# Refining a nanobody against a UPF0033 domain

A tryptophan sits almost at the N-terminus of this target, a UPF0033 domain-containing protein from Alphaproteobacteria. Its large indole ring marks one end of a site formed by a β-strand, a loop and a lysine-bearing helix.

Target sequence: MWNLDLTGLKCPLPTLKARKALNGAPAGKQVRILADDPMAAIDLPHFVAGSKHRLIESGRDGETLWFVIEAGGPPAPIDCPFDAVS

Starting nanobody (VHH): QVQLVESGGGSVQAGGSLRLSCAASGYLSDFIAVGWFRQAPGKEREGVAALILFDGMRYYADSVKGRFTVSLDNAKNTVYLQMNSLKPEDTALYYCAASDYYSEYWYNPELYDYWGQGTQVTVSA

Folding the sequences together gives this model.
Amino acid sequence: MWNLDLTGLKCPLPTLKARKALNGAPAGKQVRILADDPMAAIDLPHFVAGSKHRLIESGRDGETLWFVIEAGGPPAPIDCPFDAVS
Amino acid sequence: QVQLVESGGGSVQAGGSLRLSCAASGYLSDFIAVGWFRQAPGKEREGVAALILFDGMRYYADSVKGRFTVSLDNAKNTVYLQMNSLKPEDTALYYCAASDYYSEYWYNPELYDYWGQGTQVTVSA
Repeated sequence: MWNLDLTGLKCPLPTLKARKALNGAPAGKQVRILADDPMAAIDLPHFVAGSKHRLIESGRDGETLWFVIEAGGPPAPIDCPFDAVS
Repeated sequence: QVQLVESGGGSVQAGGSLRLSCAASGYLSDFIAVGWFRQAPGKEREGVAALILFDGMRYYADSVKGRFTVSLDNAKNTVYLQMNSLKPEDTALYYCAASDYYSEYWYNPELYDYWGQGTQVTVSA
């Protein structure tokens, strides 16, 4: 299990680091994430819902949000119909 | 299980350079962070540099910033510490460490579960 203590970080850093860690983790790796930025309560579940990752459980301990997420493997390759170099 | 082996230590005159290597027996991609630490006789172990593997961020102690560079060679499964413009106060036993734990306090040795045996660096005036 990986543990990410993202407390003390403010938007966009908690969600950015969580997304990078989850997308870089092997499929099936469980990742525990701690954050105290209130935006993480919205942004992180939203990111997981649109991904191959699975939210196993989440909650709050005082001002600290916690999440346990199972990585679903790296994202599909980006296929931009407009070509990113345009 | 995972073993870390440091190499590249030695003696050099002030102003010189050394490159330390940290080779892992397992895949470094299984970790969140690789850190370099040092300990001089009679002093506390201190964080020198760290590489966060999932986002590529690199951190340095103020005392070495601009002189030391941490890097990764994925193909060789090895992390390097390039040490330039060495000073006598850089003399210490240097350790490589790895962690499954990310925190902004990268310099805290309690975050690291896997440690090498250390390699001695000696800088003479």

All structures and binding outcomes here were predicted by computer, not measured. Residues are numbered sequentially along each chain, without an antibody numbering scheme.

In the starting model, the binder's CDR1 met target Trp2 through an Asp30 backbone hydrogen bond and Ile32 packing. In CDR2, Phe54 lay against target Lys17, Lys20 and Ala21, while Asp55 formed a salt bridge with Lys17. In CDR3, Asp100 paired backbone to backbone with target Asn3, and Tyr102 with Asn3 and Asp5. Tyr101 rested on Asn3 and Asp5, and Tyr102 on target Leu4, Leu6 and Lys17.

Every substitution below was made in the binder, and each candidate was built on and compared with the incumbent, the best design so far.

## Candidate 1

The predicted effect of Asp55Ser, Tyr102Thr and Glu104Asp was a large reduction in binding. No reliable pose emerged. Serine lacks the charge that paired with target Lys17, and threonine has no ring to cover Leu4 and Leu6. Either loss could have contributed, whereas CDR3's Glu104 had only skimmed the target.

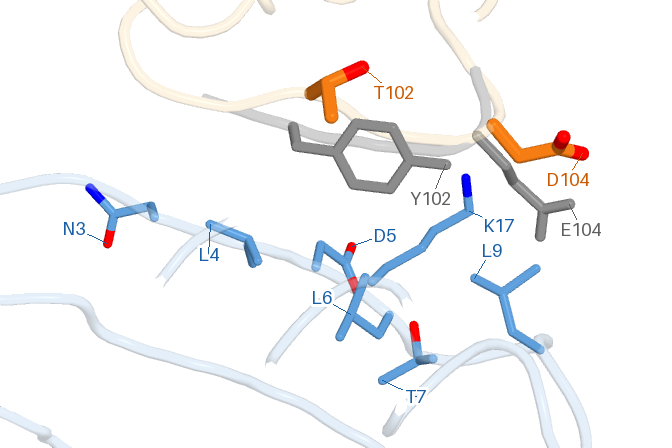
Tyr102Thr and Glu104Asp overlaid on the earlier pose, with old side chains gray, new ones orange, and target residues including Leu4, Leu6 and Lys17 blue. Throughout, dashed lines are the polar contacts of just the one model drawn; the discussion ignores those that don't recur across predictions.

## Candidate 2

With Phe31Tyr, Met57Glu and Arg58Thr swapped in, the nanobody became a stronger predicted binder. Position 31 in CDR1 still grazed target Trp2, while in CDR2 position 57 grazed Lys17 and position 58 made no lasting contact. Adding an acid and removing an arginine may have suited the positively charged helix, though the contacts did not establish this. This candidate became the incumbent.

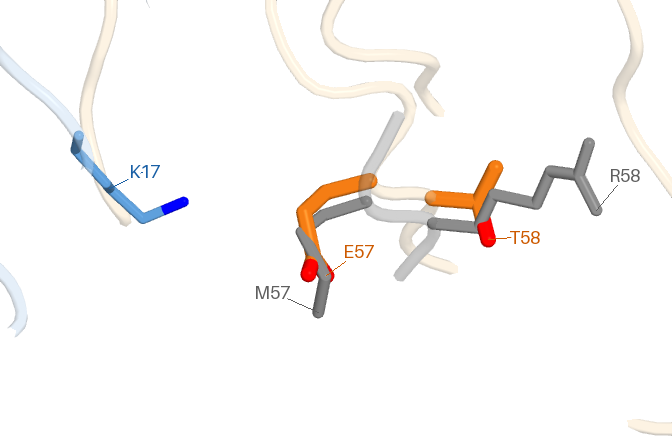
Met57Glu and Arg58Thr with target Lys17.

## Candidate 3

Introducing Ser29Val, Tyr59Asp and Tyr101Gln left modelled binding about steady. Gln101 gave up the tyrosine's packing and merely brushed target Asn3. Val29 in CDR1 stayed as peripheral as serine, and Asp59 in CDR2 lost a faint contact with Lys17. The ring at 101 therefore seemed dispensable. The incumbent stayed.

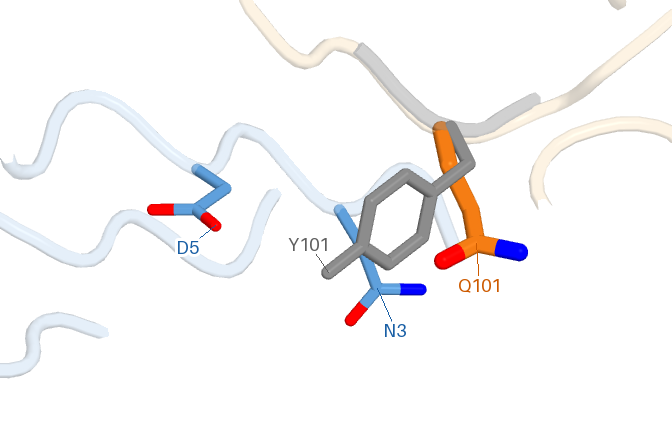
Tyr101Gln with target Asn3 and Asp5.

## Candidate 4

Tyr31Phe, Asp55Pro and Tyr59Thr were predicted to be strongly destabilizing for binding. The model found no dependable arrangement. Positions 31 and 59 had been marginal, but Asp55 had bridged to target Lys17 and packed against Lys20. Proline removes that charge and constrains the backbone, making it the likeliest cause.

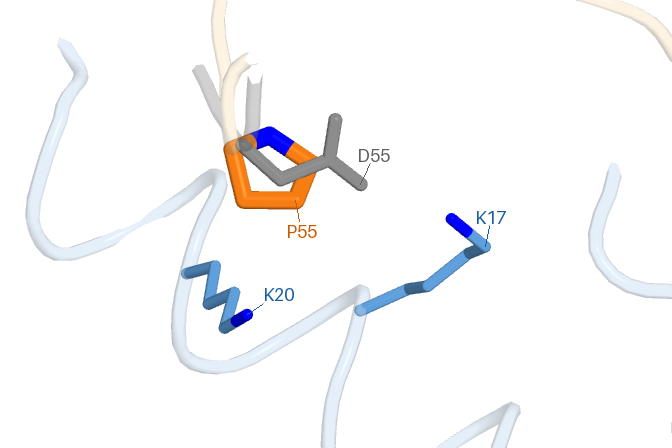
Asp55Pro overlaid on the earlier pose, with target Lys17 and Lys20.

## Candidate 5

The computed effect of Glu104Lys was neutral. Glutamate had held no persistent contact, and lysine only brushed target Thr7 and Gly8. This edge position apparently tolerated either charge, and the incumbent remained.

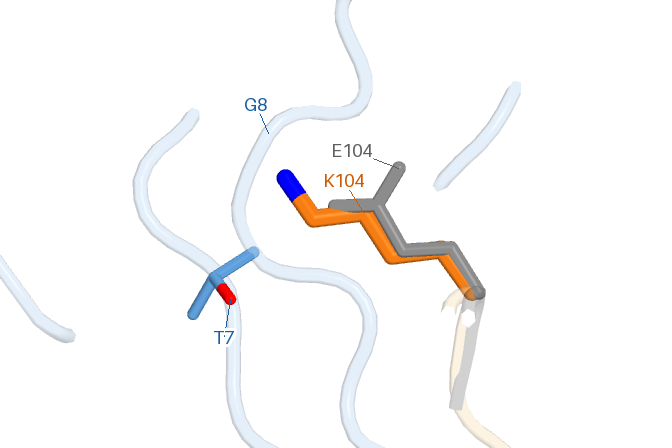
Glu104Lys with target Thr7 and Gly8.

## Candidate 6

With Ala33Gly, the nanobody was predicted to bind much like the incumbent. Neither residue at this CDR1 position engaged the target, so deleting the methyl group removed no interface packing. The substitution was not kept.

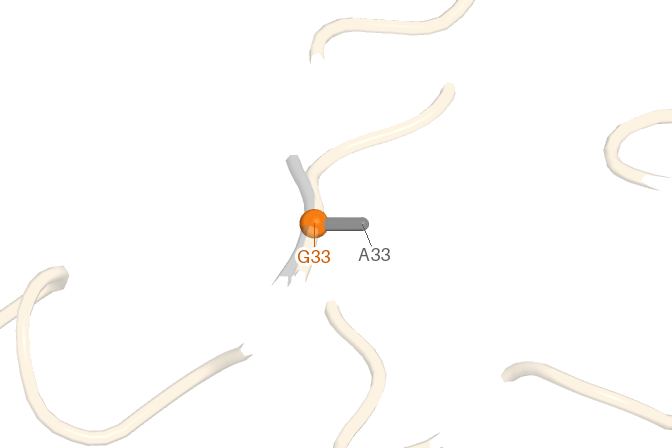
Ala33Gly, with no target residue near enough to draw.

## Candidate 7

Introducing Tyr31Leu, Asp55Gly and Tyr101Asn gave far looser predicted binding. No credible complex formed. Tyr31 had scarcely met target Trp2, and the packing of Tyr101 had already seemed expendable. Suspicion fell on Gly55, which has no side chain to offer Lys17 or Lys20.

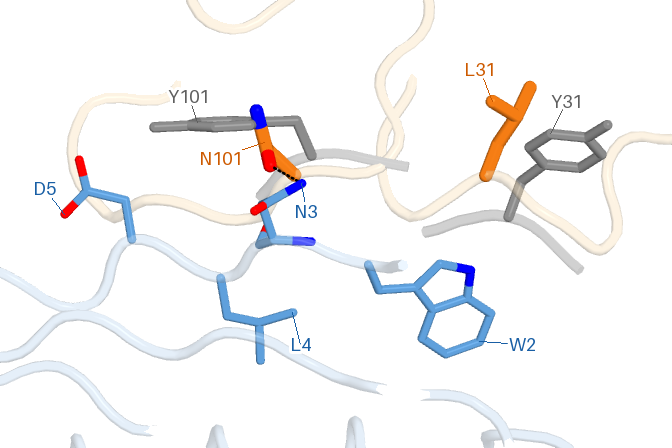
Tyr101Asn and Tyr31Leu with target Trp2, Asn3, Leu4 and Asp5.

## Candidate 8

Ser29Leu, Phe54Met and Tyr59Gln severely destabilized the predicted complex, leaving its pose uncertain. Of the replaced residues, only Phe54 had packed firmly, against target Lys20 and Ala21. Flexible methionine may cover that helix surface less well than a flat ring.

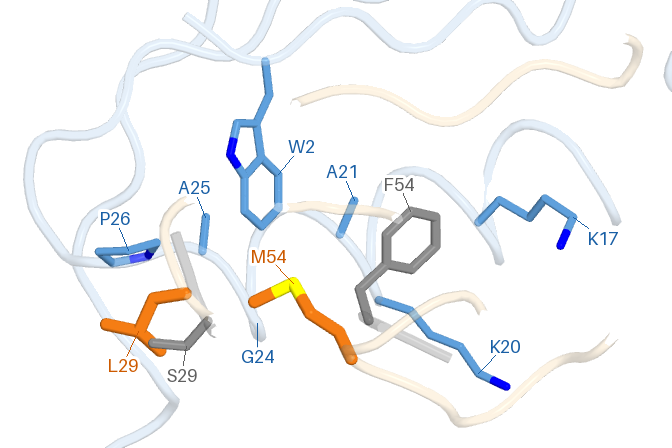
Phe54Met and Ser29Leu overlaid on the earlier pose, with target Trp2, Lys20, Ala21 and Pro26.

## Candidate 9

The expected effect of Ser29Phe, Tyr101Phe and Tyr102Trp was a steep drop in binding. No trustworthy pose remained. Tyr102 had combined backbone pairing with packing against target Leu4, Leu6 and Lys17, and a larger indole might disturb both. The other substitutions could also have contributed.

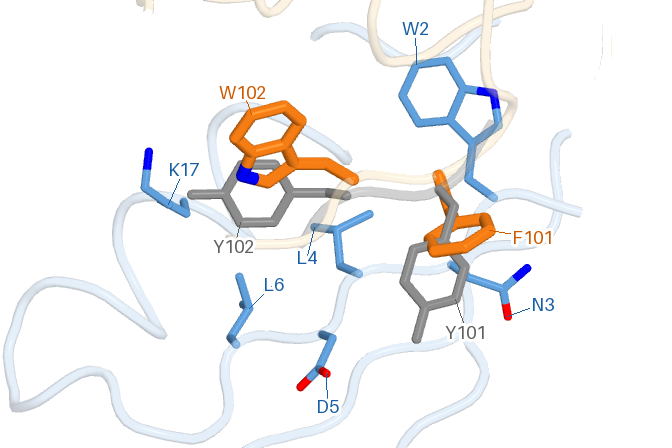
Tyr102Trp and Tyr101Phe overlaid on the earlier pose, with target Asn3, Leu4, Asp5, Leu6 and Lys17.

## Candidate 10

With Ser29Gly, Tyr102Arg and Ser103Asp, the nanobody ended up a much weaker predicted binder. The model could not place it reliably. On the earlier pose, Arg102 would bring positive charge beside the target's leucines and Lys17. Asp103 would put an acid near target Asp5, which serine had brushed. Either mismatch was a plausible cause.

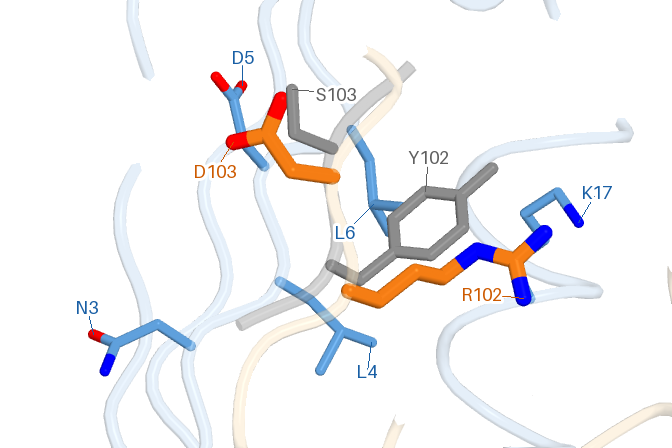
Tyr102Arg and Ser103Asp overlaid on the earlier pose, with target Leu4, Asp5, Leu6 and Lys17.

## Candidate 11

Introducing Trp106Gln gave tighter predicted binding. Neither side chain at this CDR3 position held a contact with the target, so the contacts did not explain the gain. An indirect effect on loop shape was possible. The new incumbent carried Gln106 alongside Tyr31, Glu57 and Thr58.

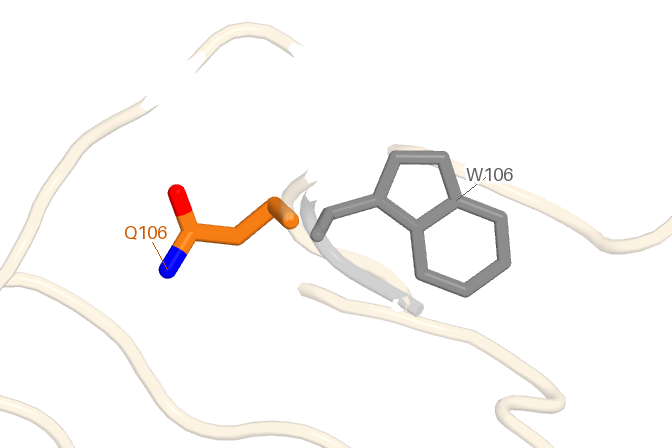
Trp106Gln, with no target residue near enough to draw.

## Candidate 12

Ile32Val, Phe54Met and Tyr102Gly proved highly destabilizing for computed binding. No convincing pose was found. Valine trimmed the side chain resting on target Trp2, while the other substitutions removed the rings covering the helix and the leucines. Those larger losses seemed the more probable explanation.

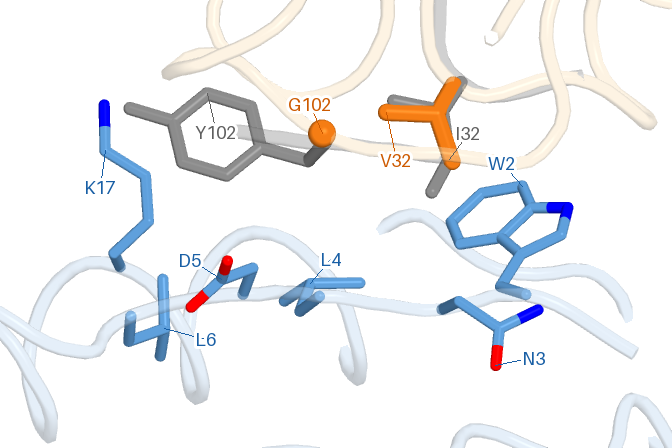
Tyr102Gly and Ile32Val overlaid on the earlier pose, with target Trp2, Leu4, Leu6 and Lys17.

## Candidate 13

The modelled effect of Asp30Gln, Tyr31Trp and Phe54Trp was a reduction in binding. Gln30 kept the backbone hydrogen bond to target Trp2, and Trp31 stayed peripheral. Trp54 still covered Lys20 and Ala21 but traded Lys17 for Leu4. Binder Tyr102 gained a hydrogen bond to Lys17, while Asp55 lost its salt bridge. The bulkier ring may have disrupted that charge pair.

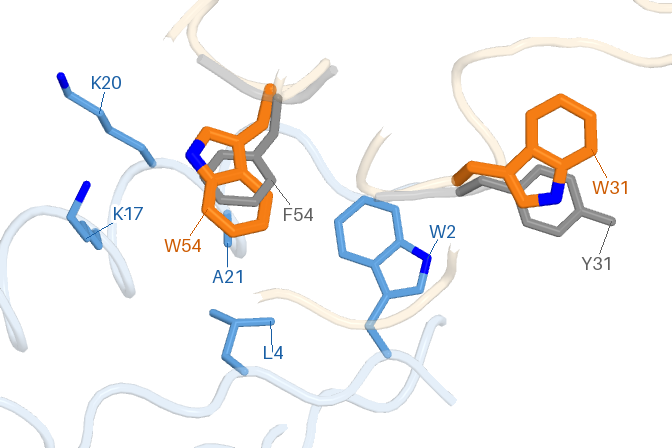
Phe54Trp and Tyr31Trp with target Trp2, Leu4, Lys17, Lys20 and Ala21.

## Candidate 14

Swapping in Ser29Gln, Tyr102Phe and Glu104Pro made a weaker predicted binder. Phe102 preserved the tyrosine's backbone pairing and packing, Gln29 stayed marginal, and Pro104 grazed target Asp5. The contacts left the decline unexplained, although the missing hydroxyl or a stiffer CDR3 might have mattered.

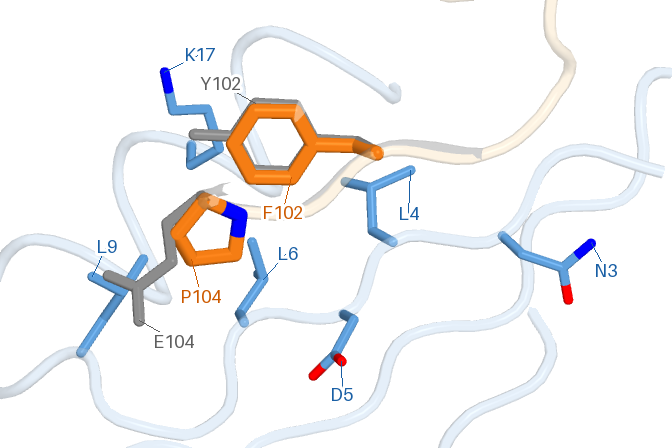
Tyr102Phe and Glu104Pro with target Leu4, Asp5, Leu6 and Lys17.

## Candidate 15

Introducing Ile32Leu, Asp55Val and Tyr102Phe loosened predicted binding sharply. The pose became unreliable. Phe102 had preserved its contacts in the previous candidate, which pointed toward uncharged Val55 facing target Lys17, or the reshaped side chain against Trp2.

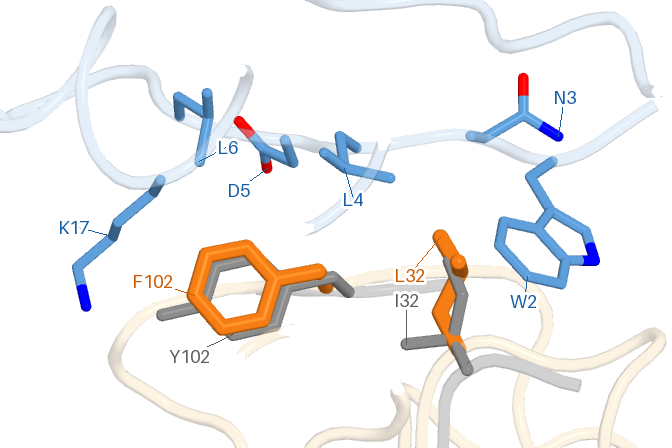
Tyr102Phe and Ile32Leu with target Trp2, Leu4, Leu6 and Lys17.

## Candidate 16

Ile32Leu alone was destabilizing for predicted binding. Leucine kept the packing on target Trp2 and also reached Leu4. Binder Tyr102 gained a hydrogen bond to Lys17, but Asp55 no longer packed against Lys20. Moving the side chain's branch point outward may have nudged the interface, so added contacts did not mean a better fit.

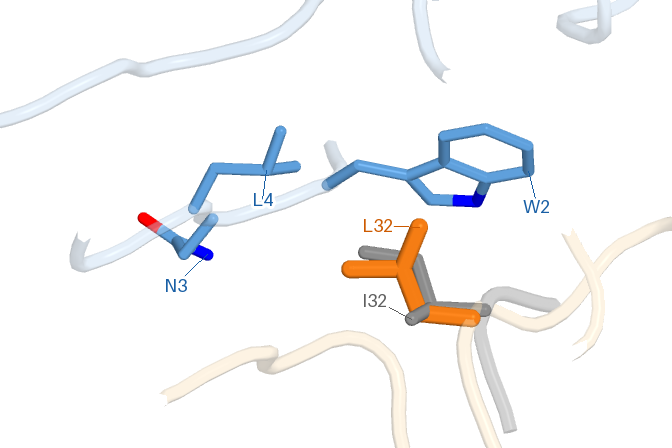
Ile32Leu with target Trp2, Asn3 and Leu4.

## Candidate 17

The predicted effect of Tyr31Gly, Phe54Gln and Tyr102Met was a major loss of binding. No well-defined complex remained. Polar glutamine replaced the ring on the target helix, and flexible methionine replaced the ring on Leu4 and Leu6. Both plausibly weakened packing, while glycine may have loosened CDR1.

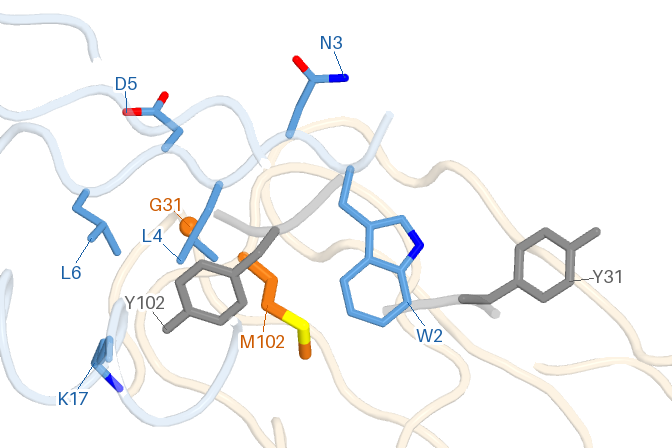
Tyr102Met and Tyr31Gly with target Trp2, Leu4, Leu6 and Lys17.

## Candidate 18

With Ser29Tyr, Asp55Pro and Ser103Asn, the nanobody was expected to bind far more weakly. Its pose shifted. Tyr29 made a backbone hydrogen bond to target Trp2 and lay against Pro26, Asn103 packed against Asp5, and Ile32 reached Leu4. However, Pro55 had no salt bridge and only skimmed Lys20, Phe54 left Lys17, and Asp30 lost its bond to Trp2. The new contacts apparently could not replace those lost.

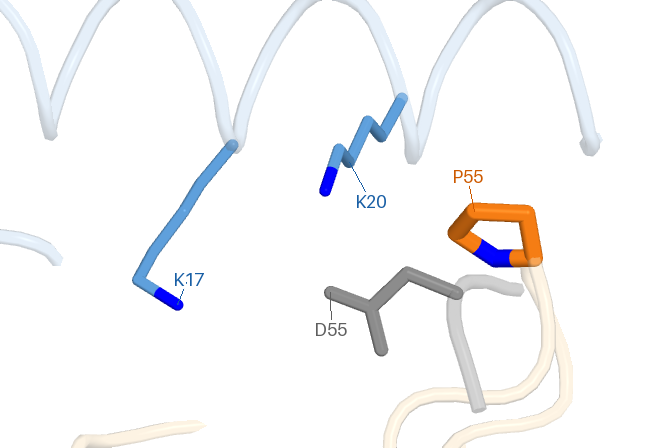
Asp55Pro with target Lys17 and Lys20.

## Candidate 19

Introducing Ile32Val, Tyr101Asn and Glu104Lys produced tighter modelled binding. Val32 kept the packing on target Trp2 and, like isoleucine, branches close to the backbone. Asn101 replaced ring packing with a hydrogen bond to Asn3, a natural match between amides. Lys104 lightly touched Asp5, Thr7, Gly8 and Leu9. It had been neutral alone in an earlier background, but no substitution here could take sole credit. All three were kept.

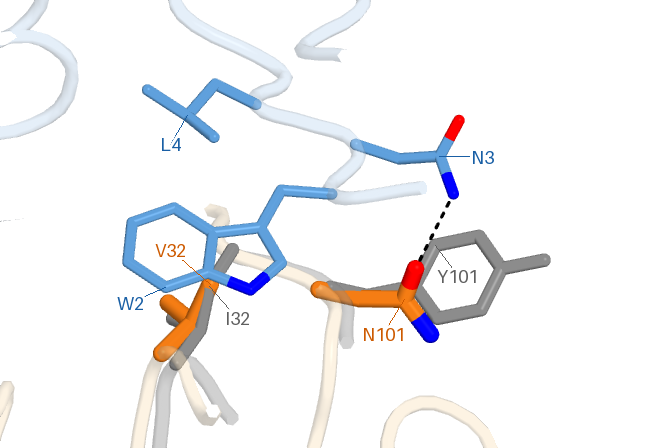
Ile32Val and Tyr101Asn with target Trp2, Asn3 and Leu4.

## The resulting design

Candidate 19 was the best overall, with a confidently modelled interface and far stronger predicted binding than the start. It carried Phe31Tyr, Ile32Val, Met57Glu, Arg58Thr, Tyr101Asn, Glu104Lys and Trp106Gln. In its model, Glu57 joined Asp55 in bridging to target Lys17, and Asp100 also packed against Trp2.

Final sequence: QVQLVESGGGSVQAGGSLRLSCAASGYLSDYVAVGWFRQAPGKEREGVAALILFDGETYYADSVKGRFTVSLDNAKNTVYLQMNSLKPEDTALYYCAASDNYSKYQYNPELYDYWGQGTQVTVSA

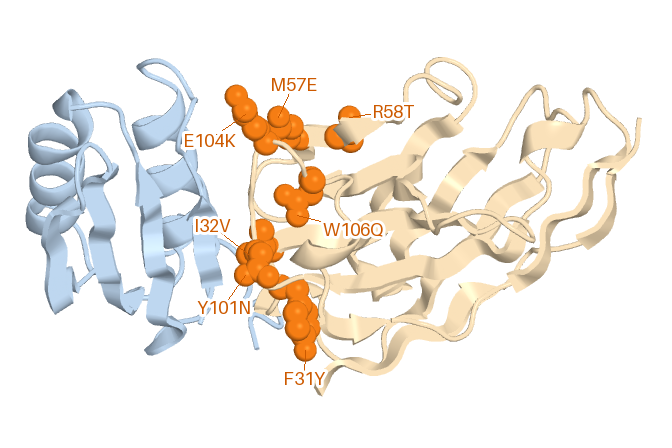
The final complex, with the target pale blue, the binder pale orange and side chains that differ from the start as orange spheres.

## What this target wants from a binder

Along the target's N-terminal strand, the predictions favor backbone hydrogen bonds from binder positions 30, 100 and 102. They favor tyrosine at 102 to cover target Leu4 and Leu6, and a β-branched valine or isoleucine at 32 against Trp2. Position 101 needs no ring and can offer Asn3 a small amide.

On the helix, they favor phenylalanine at 54 over target Lys20 and Ala21, with acids at 55 and 57 facing Lys17. Away from these anchors, position 104 accepts either charge, and glutamine is preferred to tryptophan at 106.

The predictions argue against leucine at 32 and against replacing Phe54, Asp55 or Tyr102. Every candidate that altered one of those three lost predicted binding, though always alongside other substitutions. They favor preserving that aromatic packing and the salt bridge to Lys17 over adding contacts at the rim.